The target was jacalin-related lectin 9-like, a plant protein from the Caryophyllales; the sequence used may represent a single domain. Its binding site combined a largely hydrophobic surface of β-strands with adjoining loops bearing acidic residues.

Target sequence: MLKVGPFPSPNRVYSTNNKEGMEIVVWDEKKEKGKLAQMFISYDSQCINSLAFQYIEGDQFTLSPIFGSQNLDAPNFETVTFMDGSDNEYYITRVSGSHGIIDNQKARGLKTLTIETNEKTYGPFGYPYSDTNFNISLGFGDQFGGFHGTASSDIIKSIGVGR

Starting nanobody: QVQLVESGGGLVQAGGSLRLSCAASGFTGLVITMAWYRQAPGKEREWVAAIFVLTNSTRYADSVKGRFTISRDNAKNTVYLQMNSLKPEDTAVYYCNVQDFGGLRKGSNYWGQGTQVTVSA

Residues were numbered sequentially along each chain, not by an antibody scheme. All structures and changes in binding were computational predictions rather than laboratory measurements. Each candidate carried mutations made to the running best, initially the starting nanobody.

## Candidate 1

Q99L and R105G, both in CDR3, were expected to enhance affinity and were carried forward. Leu99 gave up hydrogen bonds to target Gln54 and the Phe61 backbone but lay against Phe61, Thr62 and Leu63, a mostly nonpolar patch that plausibly suited leucine. Gly105 lost contact with target Gln70 while keeping the backbone hydrogen bond to Ile66, which required no side chain. Framework Tyr37 gained a hydrogen bond to the target's Asp59 backbone.

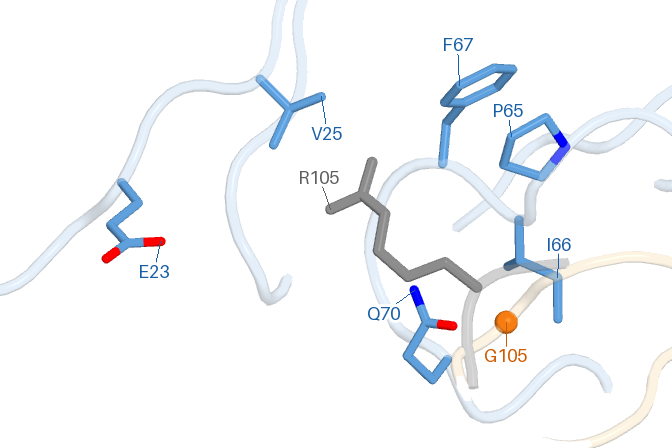
R105G near target Pro65, Ile66 and Gln70, with the old side chain gray, the new residue orange and target residues blue. Throughout, dashed lines are the polar contacts of just the one model drawn; the discussion ignores those that don't recur across predictions.

## Candidate 2

Combining I32F and T33V in CDR1 with F52Y in CDR2 gave a far poorer predicted binder. Previously, Ile32 had contacted target Phe40 and Leu63, Thr33 had hydrogen-bonded to target Gln54, and Phe52 had met target Gln38, Phe61, Thr81 and Met83. No reliable complex emerged, so crowding and loss of the threonine hydroxyl remained only possible explanations.

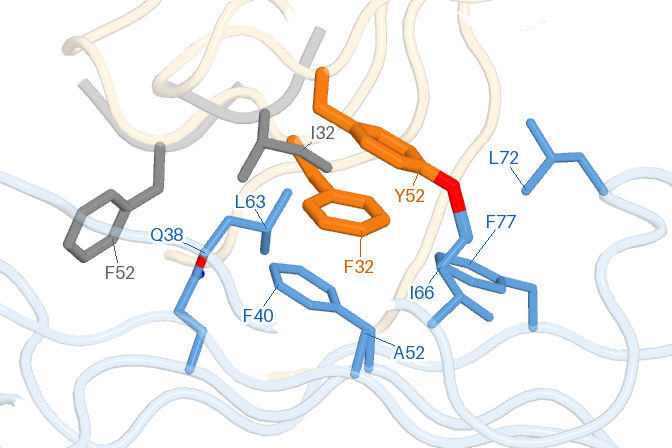
I32F and F52Y with target Gln38, Phe40 and Leu63.

## Candidate 3

Predicted binding was stronger with S57I in CDR2 and K106E in CDR3, and both were retained. Ser57 had contacted only target Asp84, whereas the larger isoleucine also reached Thr81. Binder residue 106 made no persistent contact in either form. Added packing was the likelier explanation, although the mutations were not tested separately.

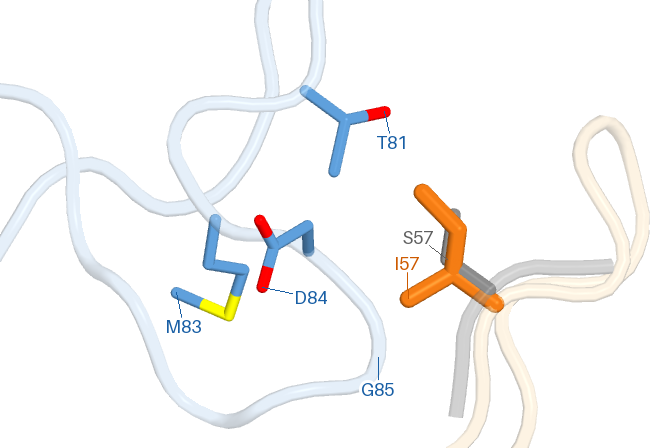
S57I beside target Thr81, Met83 and Asp84.

## Candidate 4

The CDR3 mutations F101K, G107E and N109W were predicted to be severely damaging. Phe101 had occupied a hydrophobic pocket formed by target Phe40, Ala52, Leu63, Ile66 and Leu72, while binder Gly107 and Asn109 had only grazed the surface. The candidate could not be positioned with confidence, perhaps because that pocket was ill suited to a charged lysine.

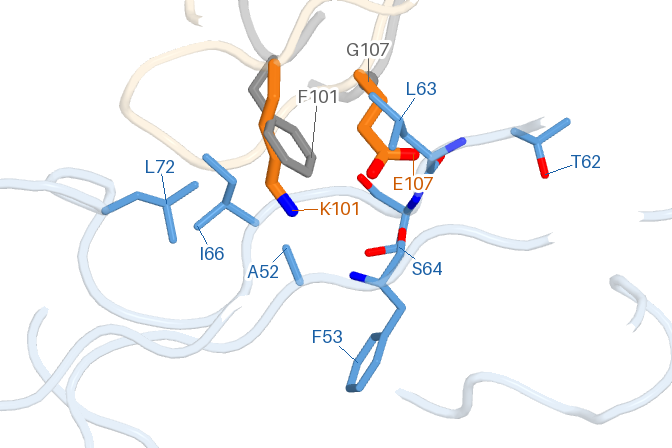
F101K and G107E, overlaid on the earlier design's pose, with target Ala52, Leu63, Ile66 and Leu72.

## Candidate 5

G103P and G107A in CDR3 left predicted affinity essentially unchanged and were not adopted. Pro103 brushed target Asn71, and the Ala107 methyl group firmed up a marginal contact with target Leu63. Loss of the backbone hydrogen bond between binder Gly105 and target Ile66 may have offset these additions.

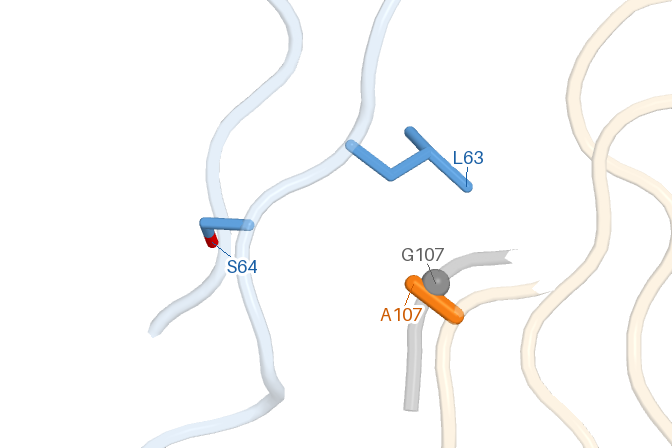
G107A next to target Leu63 and Ser64.

## Candidate 6

L54F in CDR2 and G107N in CDR3 were predicted to be tolerated, without displacing the running best. Phe54 stayed against target Phe77 and exchanged Phe40 for Thr79, suggesting that either hydrophobic side chain could serve. Asn107 had no stable partner, and the binder lost its contact with target Thr62 and its hydrogen bond to Ile66.

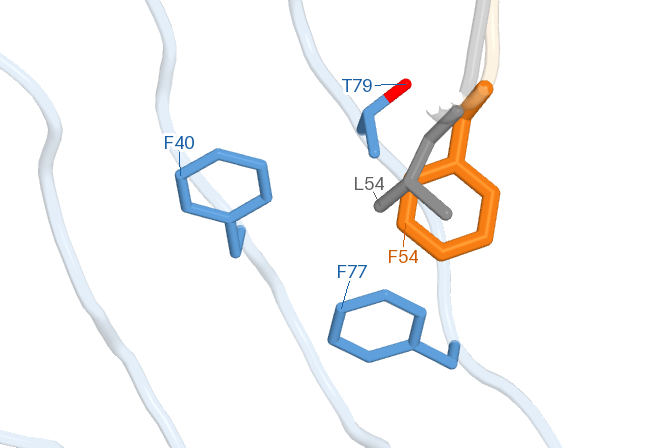
L54F with target Phe40, Phe77 and Thr79.

## Candidate 7

With T33N in CDR1 and G107V in CDR3, expected affinity was about the same, so neither was kept. Asn33, small and polar like threonine, preserved the hydrogen bond to target Gln54. Val107 rested on target Leu63, which glycine had scarcely reached, while CDR2 both gained and lost contacts.

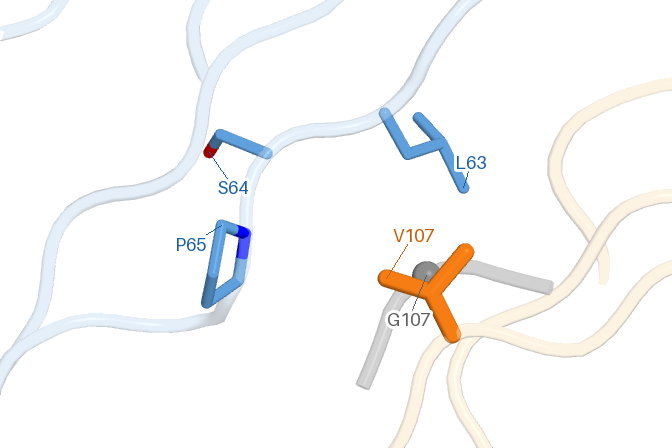
G107V near target Leu63, Ser64 and Pro65.

## Candidate 8

V31I in CDR1, with S108N and N109D in CDR3, produced a better predicted binder that became the running best. None of the new residues contacted the target consistently, and Asn109 had only skimmed target Phe61. Elsewhere, binder Phe52 exchanged target Thr81 for Gln54, while binder Arg59 and Leu99 lost contact with target Met83 and Thr62, respectively. These shifts did not clearly explain the gain.

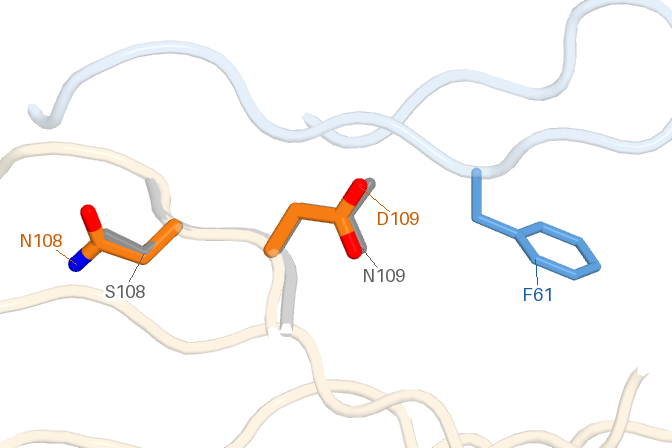
N109D and S108N with target Phe61.

## Candidate 9

T33S in CDR1, together with T55D and I57S in CDR2, was expected to reduce affinity. Ser33 still bonded to target Gln54, and Asp55 replaced packing against target Thr79 with a hydrogen bond to Thr81. Ser57, however, surrendered most of isoleucine's contact with target Thr81, Met83 and Asp84. That loss may have contributed, as may repulsion between framework Glu46 and target Asp59, which now lay close together.

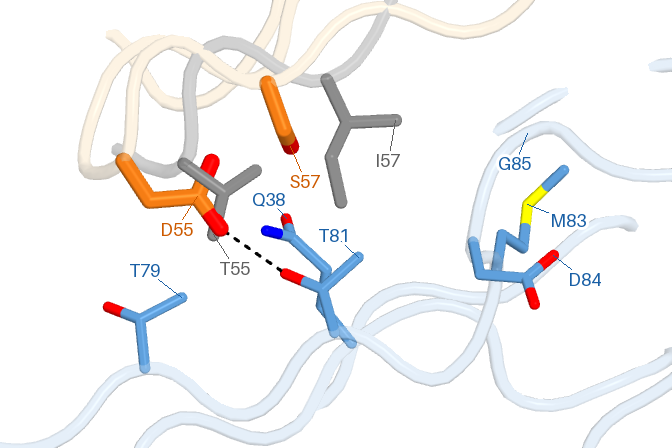
I57S and T55D near target Thr79, Thr81, Met83 and Asp84.

## Candidate 10

Predicted binding was much weaker after the CDR2 mutations L54K and R59Q. Leu54 had nestled against target Phe40 and Phe77, whereas lysine made only glancing contacts. Gln59 lay against target Met83 but lacked arginine's salt bridges to Asp87 and Glu89. Placing a charge beside aromatic rings and removing one beside an acidic loop could each have been costly.

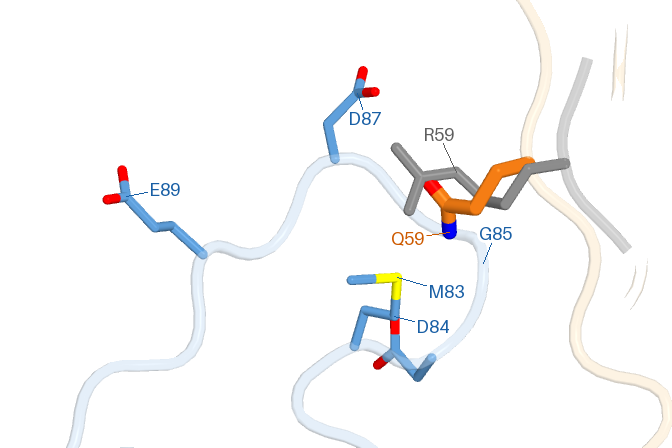
R59Q with target Met83, Asp87 and Glu89.

## Candidate 11

A much poorer predicted binder resulted from L30F in CDR1 with F52W and R59S in CDR2. Phe30 made firmer contact with target Leu72, and Trp52 kept phenylalanine's neighbours while hydrogen-bonding to target Gln54. Ser59 lost the salt bridges to target Asp87 and Glu89, and binder Thr55 left target Thr79. The missing charge or the bulkier indole may have outweighed the new contacts.

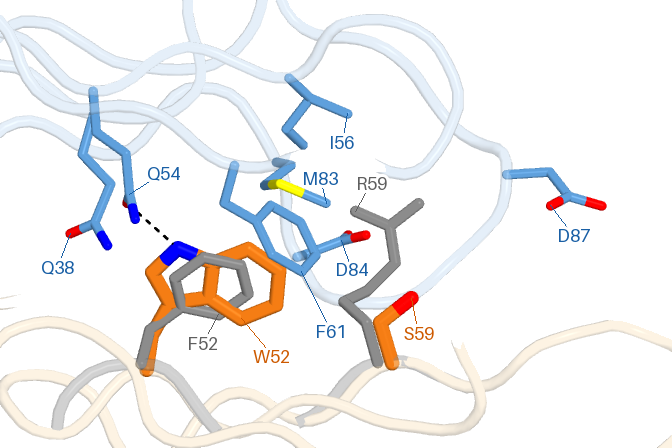
F52W and R59S with target Gln54, Phe61, Met83 and Asp87.

## Candidate 12

T33Q in CDR1 and L104V in CDR3 were expected to reduce affinity sharply. Gln33 retained the hydrogen bond to target Gln54 and reached Phe61, while binder residue 104 stayed peripheral. However, CDR2 lost packing against target Gln54 and Thr79 and its salt bridge to Asp87, despite new contacts at Thr81 and Met83. The longer glutamine may have displaced this neighbouring loop.

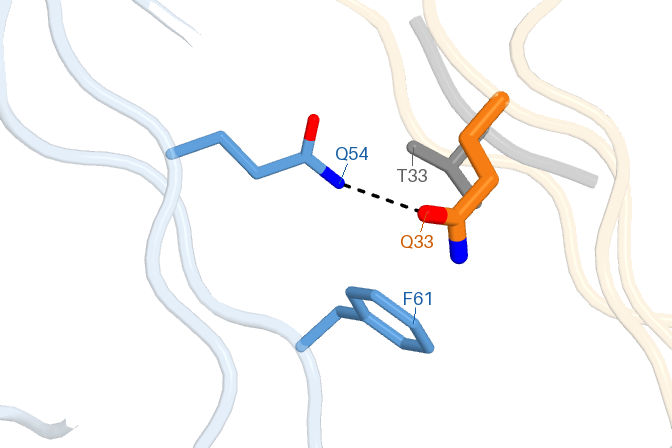
T33Q beside target Gln54 and Phe61.

## Candidate 13

L99F and F101R in CDR3 were predicted to be highly damaging. Leu99 had covered target Phe61 and Leu63, and Phe101 had filled the hydrophobic pocket. No dependable binding geometry was obtained. As in candidate 4, a charge in the pocket was a plausible cause, although added bulk at binder position 99 could not be excluded.

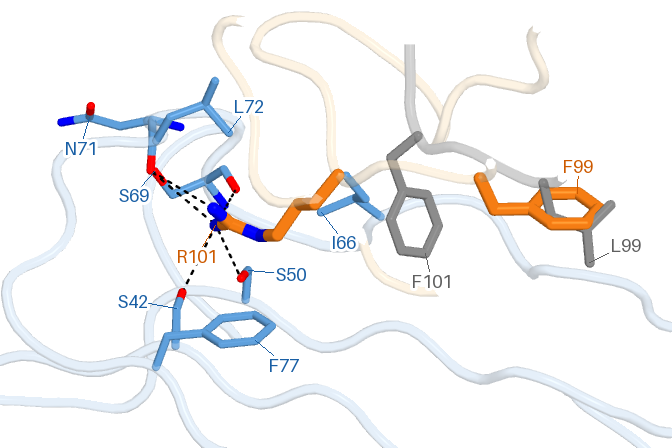
F101R and L99F with target Ile66, Leu72 and Phe77.

## Candidate 14

R59K in CDR2, with L104G and G105S in CDR3, was predicted to be neutral, and the running best stood. In place of arginine's salt bridges, Lys59 contacted target Met83 and hydrogen-bonded to the Asp84 and Ser86 backbones, suggesting that those bridges were replaceable. Gly104 remained marginal, and Ser105 maintained the backbone bond to target Ile66.

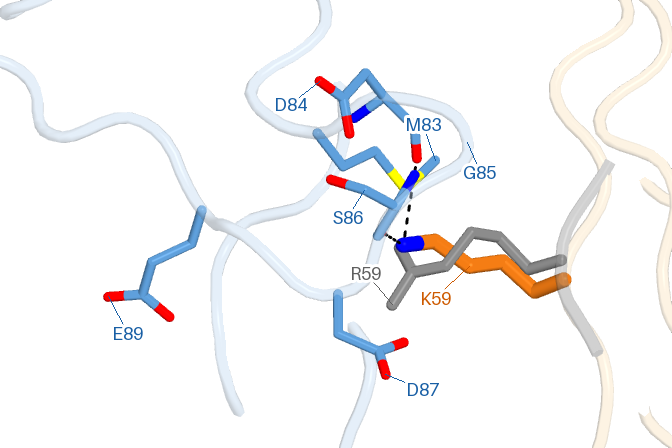
R59K beside the target loop from Met83 to Glu89.

## Candidate 15

The CDR2 mutations T55N, I57W and R59E weakened predicted binding. Asn55 traded contact with target Thr79 for a hydrogen bond to Thr81, while Trp57 kept target Met83 and Asp84 but lost Thr81. Glu59 bonded to the target's Gly85 backbone instead of pairing with Asp87 and Glu89. An acid probably suited this loop poorly, although the decline was smaller than in candidates 10 and 11, implicating their other mutations too.

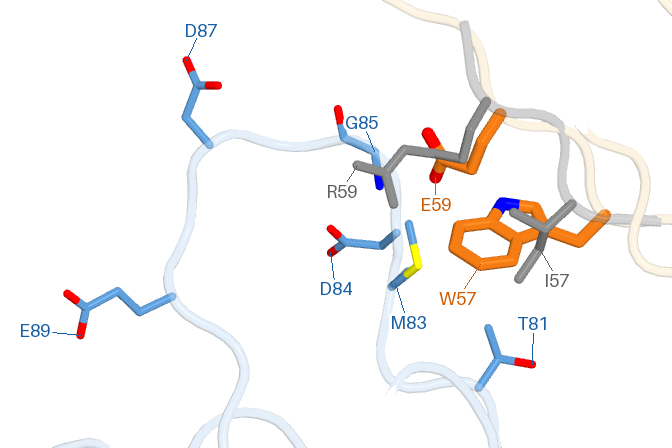
I57W and R59E with target Met83, Asp84, Gly85 and Asp87.

## Candidate 16

Expected affinity fell steeply with I32M in CDR1 and F52W in CDR2. Met32 still contacted target Phe40 and Leu63, and Trp52 added a hydrogen bond to target Gln54. Only the salt bridge from binder Arg59 to target Glu89 was lost, so the contacts explained little. Together with candidate 11, the result suggested that tryptophan fitted poorly, though it was never tested alone.

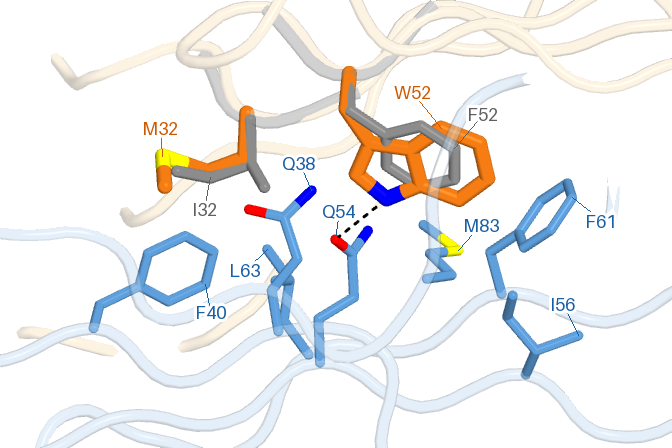
F52W and I32M among target Phe40, Gln54, Phe61 and Leu63.

## Candidate 17

T33L in CDR1 and A50Q in CDR2 yielded far weaker predicted binding. The complex could not be modelled reliably. Leucine lacked the hydroxyl with which Thr33 had engaged target Gln54, and glutamine may have been too large where Ala50 had abutted target Phe61.

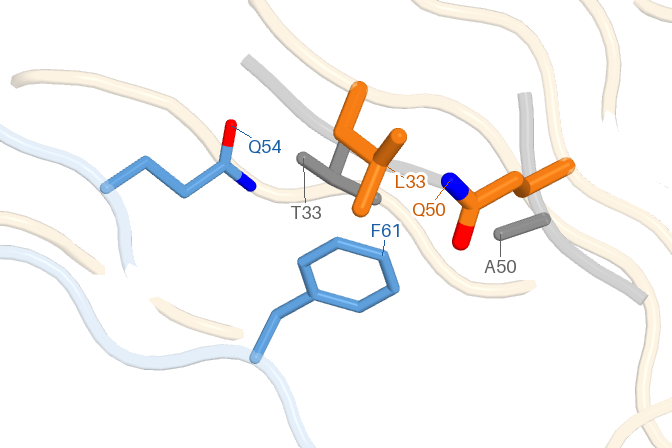
T33L and A50Q with target Gln54 and Phe61.

## Final design

Candidate 8 was the best overall and a far better predicted binder than the starting nanobody. It carried V31I, S57I, Q99L, R105G, K106E, S108N and N109D, and its interface was modelled with confidence.

Final sequence: QVQLVESGGGLVQAGGSLRLSCAASGFTGLIITMAWYRQAPGKEREWVAAIFVLTNITRYADSVKGRFTISRDNAKNTVYLQMNSLKPEDTAVYYCNVLDFGGLGEGNDYWGQGTQVTVSA

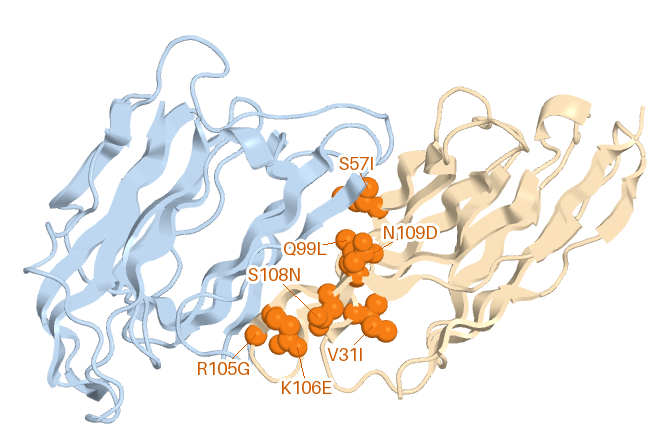
The final complex, with the target pale blue, the binder pale orange and side chains differing from the start as orange spheres.

The predictions favored a hydrophobic core, with binder Phe101 in the target's pocket and binder Ile32, Ala50, Phe52, Leu99 and framework Trp47 covering target Phe40, Phe61 and Leu63. Leucine or phenylalanine suited binder position 54 against target Phe77, and isoleucine suited position 57 against target Thr81, Met83 and Asp84.

Around this core, they favored a small polar residue, threonine or asparagine, at binder position 33 to engage target Gln54, and arginine or lysine at position 59 facing the acidic loop. Framework Tyr37 and Lys65 added polar contacts. Binder position 105 bonded through its backbone and accepted glycine or serine, while position 107 tolerated several uncharged residues.

Because mutations were always combined, individual liabilities remained inferences. The predictions argued against charge at binder positions 54 and 101, added bulk at 32, 50 and 52, long or nonpolar side chains at 33, and loss of the positive charge at 59.